Substitutions in a nanobody designed against an EVE domain-containing protein

The target was an EVE domain-containing protein. Its site centred on a strand bearing a tryptophan, with a nonpolar patch alongside and acid-rich loops around it.

Target sequence: MADWIYILNPHRDVLDQEPCDKEKILGLAQEDPEAEFWLSRRNRMVPGDRVWFFFTSPDAAIAAVGEVDEEPRVDPDDPDVSYLVPVTLLADATKALYRAPVGRDELGLGQVRSVQKVKPAALPVLLARAGL

Starting nanobody (VHH) sequence: EVQLVESGGGLVQPGGSLRLSCAASGFTFSFYYMGWFRQAPGQEREFVALISWNGRRTDYSDSAKGRFTISRDNAKNTVYLQMNSLKPEDTGVYFCAAIRLYISDPEKAKESYWGQGTQVTVSS

Predicted structure:
Amino acid sequence: MADWIYILNPHRDVLDQEPCDKEKILGLAQEDPEAEFWLSRRNRMVPGDRVWFFFTSPDAAIAAVGEVDEEPRVDPDDPDVSYLVPVTLLADATKALYRAPVGRDELGLGQVRSVQKVKPAALPVLLARAGL
Amino acid sequence: EVQLVESGGGLVQPGGSLRLSCAASGFTFSFYYMGWFRQAPGQEREFVALISWNGRRTDYSDSAKGRFTISRDNAKNTVYLQMNSLKPEDTGVYFCAAIRLYISDPEKAKESYWGQGTQVTVSS
């Protein structure tokens, strides 16, 4: 099991044709304690890995977390989509992170890539803030 | 070409049962949540049931709970709605929907697909 940071830019990324900001993800967590959705970027994520969602400016912080459900799959009907990564939102942890997001400095982040591993030193802060 | 074709509607007496089917083609069925919605004359379309892409989760409207069962067969690209203990207020056109909750760039966003509907009439 690994922990990943997944960058969400609300000015570019959409969910259900609306900007994918932390409020949109919180809404899913409030409506459905086991909300599922697909991610389009994989890196080396596998089932059981945790995905910590970092929302870019103005938030510049992690405010949601989910878990990879099953082996990521390629969509044969859409050549522009390299992978479909199924994720179940950790609803209570996401609510906790919304109230107390974990900022860039706390994570020790320099240059951010769209999907990268959580540094070992940052993991305890994330777990504590999320109540995991 | 994406197609969702509903069937199994009809006229039934109160207390009766119907099984609706929705055959899907033109997309990878196992990537989509499948749902049933209904619309009575003069009413807005309302949610009835939803099933996750792998079948692990189901959700029902309050009016459907305990009476209706959604299921899917990914090998046949088909979703079903078993409707039991039907009441006159269940009368309406039932629509199948394919929904993908996918975080992507806006140019790669996918819209939901809808079927044409099948009529269910519950009357003496």
């Amino acid at each position: 099991m690994a922990d990943w940071i997944y960058i969400l830019n609300p000015h570019r990324d959409v969910l259900d044709q609306e900007p994918c900001d932390k409020e949109k993800i919180l809404g899913l967590a409030q409506e459905d304690p086991e909300a599922e959705f697909w991610l389009s970027r994989r890196n080396r994520m596998v089932p059981g890995d945790r995905v910590w969602f970092f929302f870019t400016s103005p938030d510049a912080a992690i405010a949601a977390v989910g878990e990879v459900d099953e082996e990521p799959r390629v969509d044969p009907d859409d050549p522009d989509v390299s992978y479909l990564v199924p994720v179940t939102l950790l609803a209570d942890a996401t609510k906790a992170l919304y109230r107390a997001p974990v900022g860039r400095d706390e994570l020790g982040l320099g240059q951010v890539r769209s999907v990268q591993k959580v540094k070992p030193a940052a993991l305890p802060v994330l777990l504590a803030r999320a109540g995991l | 070409e994406v197609q969702l074709v509903e069937s199994g509607g009809g006229l039934v007496q109160p207390g009766g049962s119907l099984r609706l089917s929705c055959a899907a083609s033109g997309f990878t069925f196992s990537f989509y949540y499948m749902g049933w919605f209904r619309q009575a004359p003069g009413q807005e379309r309302e949610f009835v049931a939803l099933i996750s892409w792998n079948g692990r989760r189901t959700d029902y409207s309050d009016s459907a709970k305990g009476r209706f069962t959604i299921s899917r067969d990914n090998a046949k690209n088909t979703v079903y709605l078993q409707m039991n203990s039907l009441k006159p207020e269940d009368t309406g056109v039932y629509f199948c929907a394919a929904i993908r909750l996918y975080i992507s760039d806006p140019e790669k966003a996918k819209e939901s697909y809808w079927g044409q509907g099948t009529q269910v009439t519950v009357s003496s």

All structures were computed, and every statement about binding came from a predicted score for the interface, not from measurement. Numbering is sequential along each chain and follows no antibody scheme. All substitutions were in the nanobody. Each variant was built from and compared with the running best, initially the starting design, and its substitutions were kept only where stated.

L101W/Y102F/S104N, in CDR3, underperformed in silico. Originally, L101 lay against target L15 and F37, and Y102 against target W38, L39, S40 and L84, while the backbones of L101 and S104 hydrogen-bonded to those of target W38 and V14, respectively. The variant could not be placed reliably, so its contacts were unknown and no single substitution could be blamed.

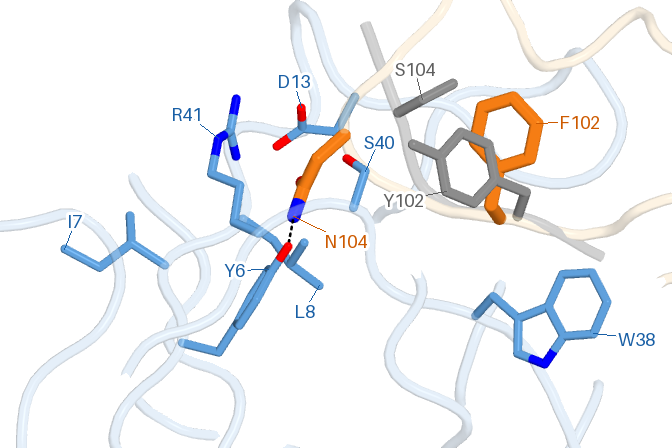
Y102F and S104N near target D13, W38 and S40, with old side chains in gray, new ones in orange and target residues in blue. Each close-up shows one of several predicted models, with close polar atoms joined by dashes; only those that persist from model to model count as bonds in the text.

Y33R/R57S scored about level with the running best. Y33 in CDR1 had hydrogen-bonded to target E36, and R57 in CDR2 had formed salt bridges with target D32 and E34. Their replacements only grazed this acidic patch, while binder K108 gained a salt bridge to target D78. The lost contacts may have been worth little, or the new one may have compensated.

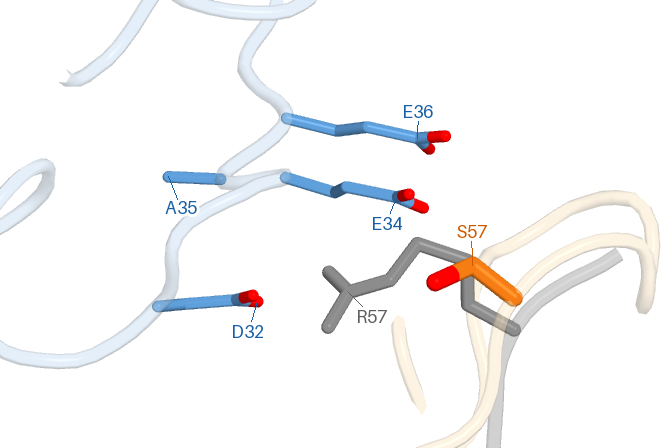
R57S with target D32, E34 and E36.

R100F, in CDR3, was superior by the score and became the running best. Arginine had paired with target D75, whereas phenylalanine rested against target W38 and L84. Binder K108 gained a salt bridge to target D78, binder T28 lost its backbone hydrogen bond to target D77, and the bond from binder Y33 moved to the backbone of target E36. Covering nonpolar surface was plausibly worth more here than the charge pair.

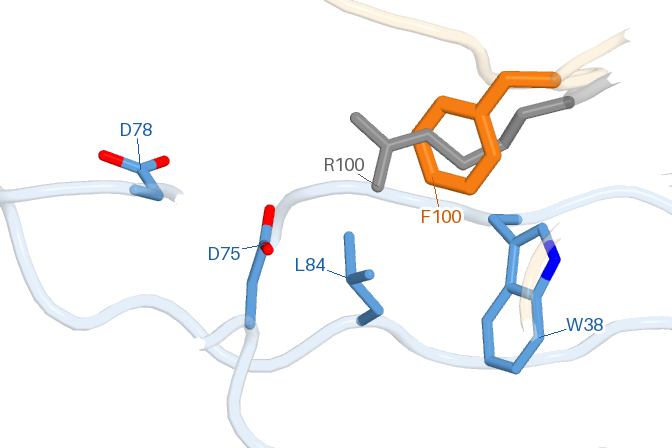
R100F with target W38, D75 and L84.

K110P proved inferior by the score. This CDR3 lysine had formed a salt bridge with target D75, and proline instead made a backbone hydrogen bond to target Q17. Although binder W53 gained contacts with target E36 and E70, losing a positive charge beside an acidic loop, or constraining the CDR3 backbone, may have cost more.

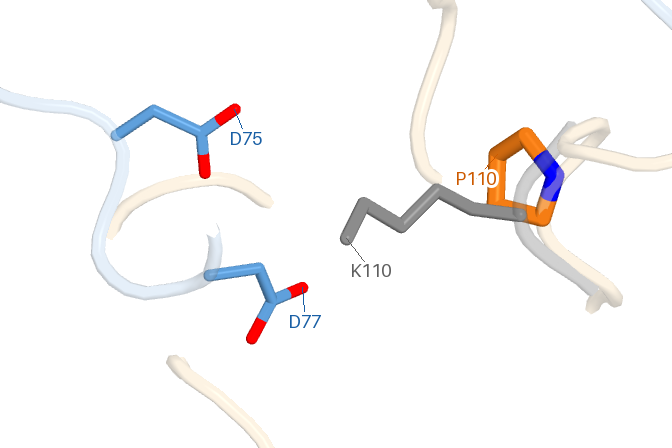
K110P with target D75 and D77.

Y102D/I103R/K110R underperformed by a wide margin in silico. Y102 had contacted target W38, S40 and L84, I103 had nestled among target L15, C20, F37 and L39, and K110 had paired with target D75. No dependable pose emerged for the variant. Putting charges on largely nonpolar surface was a likely cause, although the three effects could not be separated.

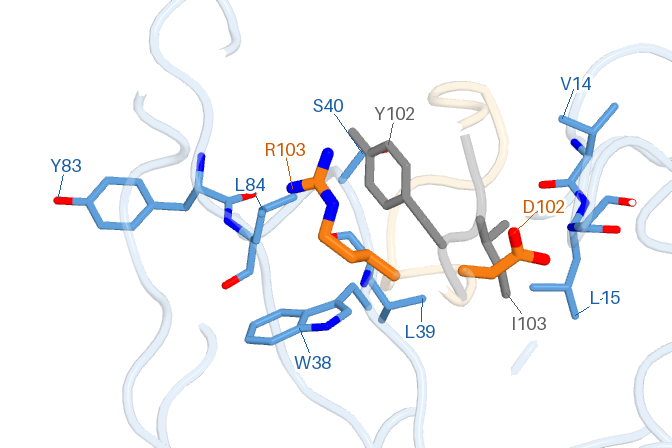
I103R and Y102D, overlaid on the earlier design's pose, with target L15, W38, L39 and L84.

Y33L/R57N/D105G outperformed the running best in silico, and all three substitutions were carried forward. L33 kept no stable contact where tyrosine had met target E36. N57 exchanged the arginine's salt bridges to target D32 and E34 for a hydrogen bond to E36. G105 in CDR3, like the aspartate before it, only brushed target R12, D13 and V14. Elsewhere, binder W53 and Y102 gained hydrogen bonds to target E36 and the Y83 backbone, respectively, while binder S30 lost one to target R73. These mixed changes pointed to no single cause.

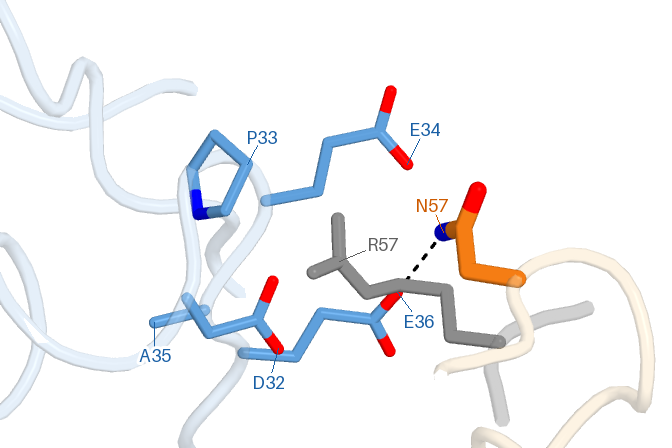
R57N with target D32, E34 and E36.

I103Y was far inferior by the score. Isoleucine had occupied the patch formed by target L15, C20, F37 and L39, with its backbone hydrogen-bonded to target W38 and S40. The tyrosine variant had no trustworthy placement, but the result suggested that a bulky ring with a polar tip fitted this space poorly.

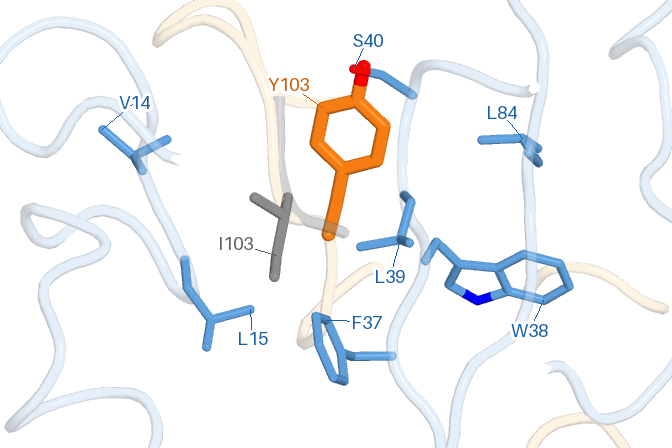
I103Y with target L15, F37, W38 and L39.

T28H/I103D underperformed heavily in silico. In CDR1, the hydrogen bond from T28 to target D77 gave way to a glancing histidine contact. D103 retained the backbone bond to target W38, hydrogen-bonded to target Y6 and S40 and formed a salt bridge with target R41, but no longer reached L15, C20 or F37. Binder L101 also lost target L15, and binder K110 lost its salt bridge. The new polar contacts apparently could not replace nonpolar packing, though T28H may have contributed.

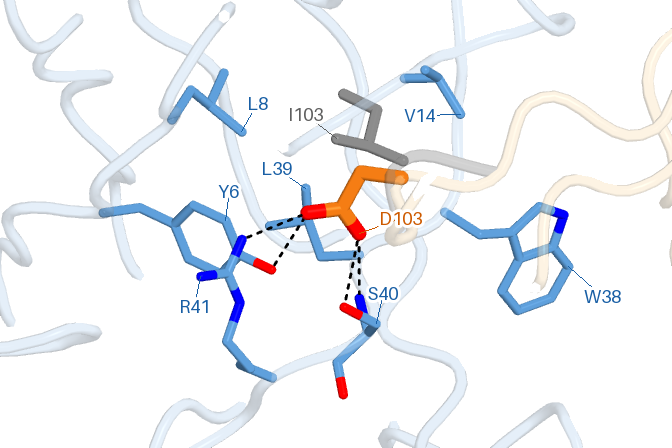
I103D with target Y6, L39, S40 and R41.

F100I/I103L/K108Y left the score essentially unchanged. I100 met target W38 as phenylalanine had, and L103 preserved the isoleucine's contacts while adding target L8. Y108, also in CDR3, gave up salt bridges to target D78 and D80 and lay against D78 and V81. Leucine thus appeared acceptable at position 103, although opposing effects could have cancelled.

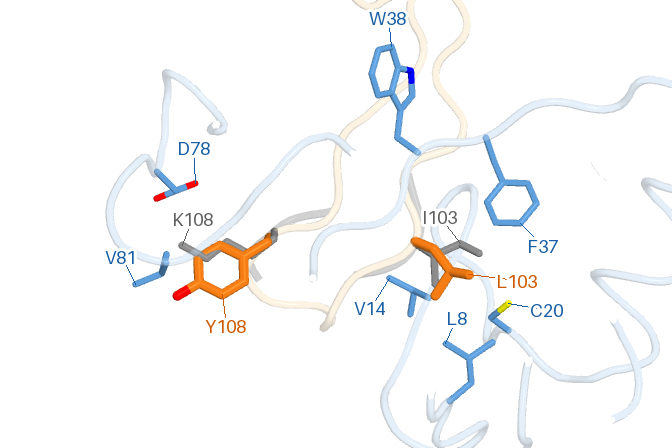
I103L and K108Y with target L8, C20, F37, D78 and V81.

F31L, in CDR1, performed on a par with the running best in silico. Leucine kept the backbone hydrogen bond to target W38 and the packing against W38 and L84, but lost target R73 and P76. Those last two contacts seemed to add little.

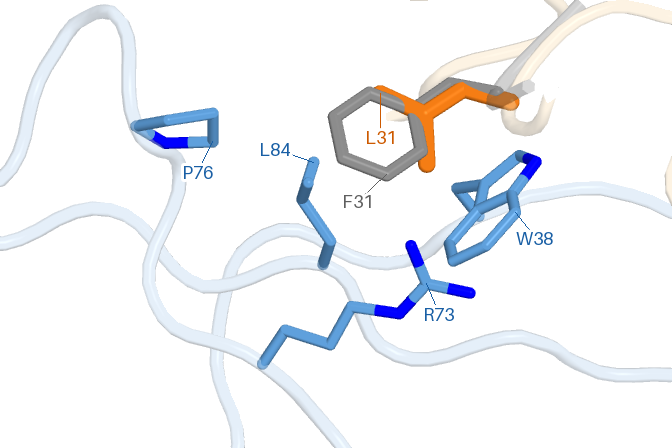
F31L with target W38, R73, P76 and L84.

By the score, I103W/K108H/K110L was greatly inferior. It replaced the isoleucine in the nonpolar patch and both lysines that had paired with target D75, D78 and D80. The modelled complex was too uncertain to show new contacts. Crowding by tryptophan would be consistent with I103Y, but the lost charges may also have mattered.

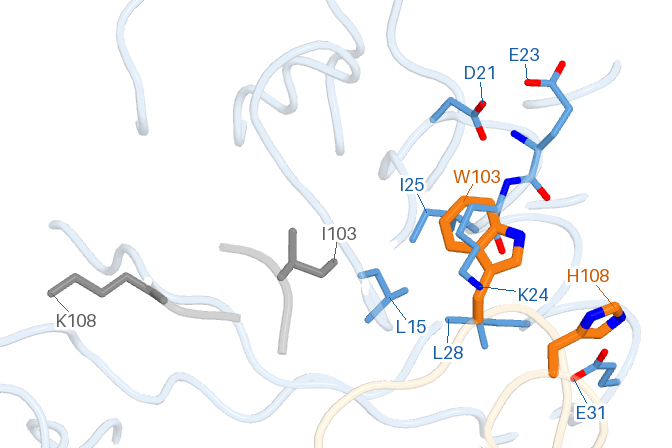
I103W and K108H, overlaid on the earlier design's pose, with target L15, K24, I25 and L28.

F31Y made no appreciable difference to the score. Tyrosine retained the backbone bond to target W38 and contact with target W38, R73 and L84, losing only P76. Together with F31L, this suggested that either an aromatic or an aliphatic side chain could cover W38 and L84 from this position.

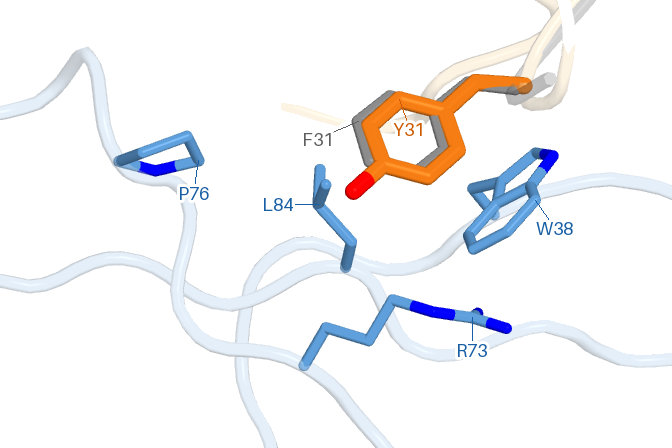
F31Y with target W38, R73, P76 and L84.

In silico, W53I/L101I/S104M underperformed severely. W53 in CDR2 had hydrogen-bonded to target E36 and spread across target W38, E70 and P86. L101 had touched target L15 and F37, and S104 had bonded through its backbone to target V14. Isoleucine lacks both the broad ring and the side-chain hydrogen-bond donor of tryptophan, but with three changes and no reliable pose, the cause remained open.

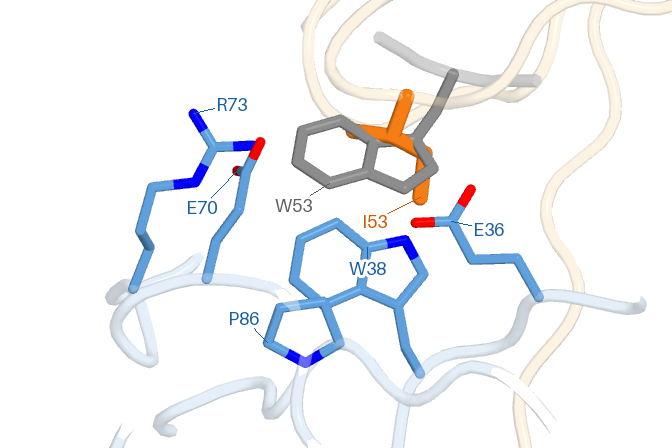
W53I with target E36, W38, E70 and P86.

F100I on its own roughly matched the running best by the score. Both side chains leaned against target W38, suggesting that position 100 benefited from nonpolar contact without needing an aromatic ring.

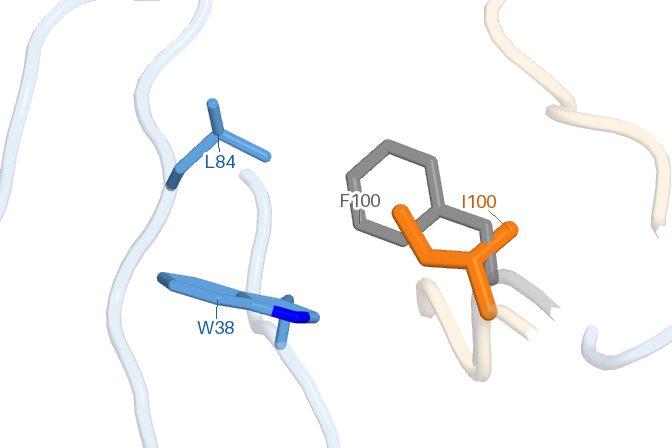
F100I with target W38 and L84.

Y102T/G105D was superior by the score and was adopted as the running best. T102 stayed against target W38 but gave up the tyrosine's contacts with target L39, S40, Y83 and L84. D105, a return to the starting residue, formed a salt bridge with target R12 despite lying near the like-charged target D13. Binder S30 gained hydrogen bonds to target R73, and binder L101 reached target D16. These gains may have outweighed the lost packing, but neither substitution was tested alone.

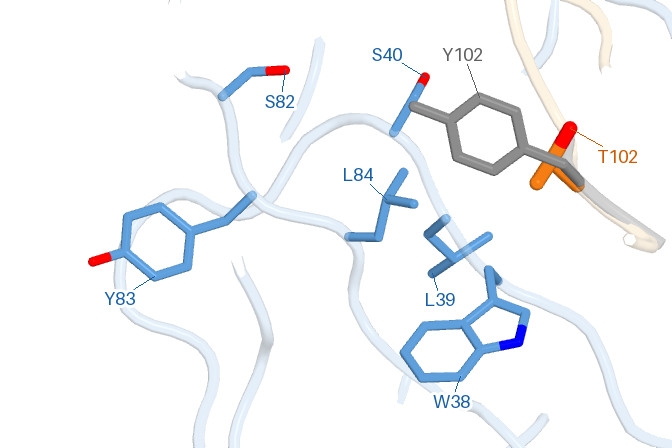
Y102T with target W38, L39, S40, Y83 and L84.

S104I underperformed sharply in silico. Its backbone hydrogen bond to target V14 persisted, so the residue's own contacts did not explain the result. Neighbouring I103 lost a backbone bond to target S40 and binder L101 lost target D16, although CDR1 gained contacts with target D75 and D77. A larger, branched side chain may have disturbed the seating of CDR3.

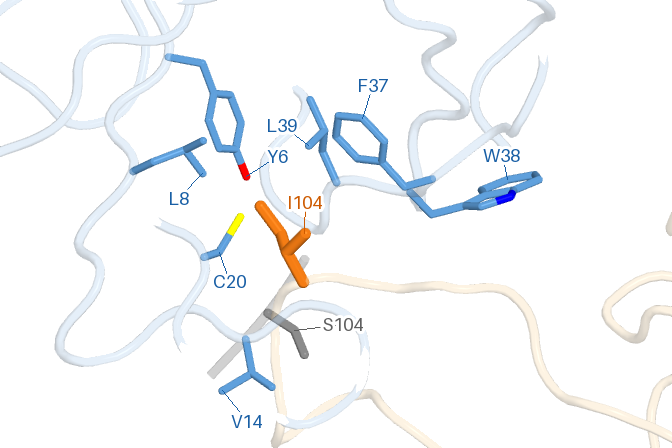
S104I with target L8, V14, C20 and L39.

The best design overall carried Y33L/R57N/R100F/Y102T. It was far superior to the starting design by the score, and its interface was predicted with moderate confidence.

Final nanobody sequence: EVQLVESGGGLVQPGGSLRLSCAASGFTFSFYLMGWFRQAPGQEREFVALISWNGRNTDYSDSAKGRFTISRDNAKNTVYLQMNSLKPEDTGVYFCAAIFLTISDPEKAKESYWGQGTQVTVSS

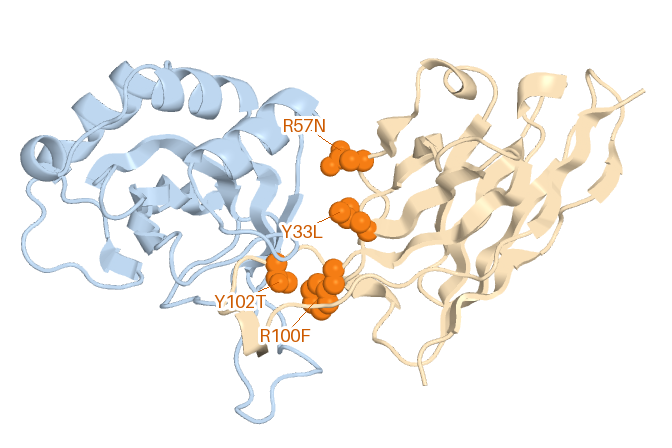
The whole final complex, with the target in pale blue, the binder in pale orange and side chains that differ from the start as orange spheres.

The predictions favored a binder that surrounded target W38 with largely nonpolar side chains and paired its CDR3 backbone with target V14, W38 and S40. Binder position 103 called for a medium aliphatic residue, isoleucine or probably leucine, against target L15, C20, F37 and L39, and position 104 did best with the small serine. Phenylalanine or isoleucine served at position 100, and phenylalanine, leucine or tyrosine at 31. Binder W53 and L101 appeared worth keeping, although they were changed only in combination. Around this core, the predictions favored binder T102 together with D105, and a lysine at 110 facing target D75 and D77, while salt bridges from positions 57 and 108 seemed dispensable. They disfavored arginine at 100, tyrosine at 103, isoleucine at 104 and proline at 110, and, on the weaker evidence of combined substitutions, tryptophan or either charge at 103 and other larger residues at 104.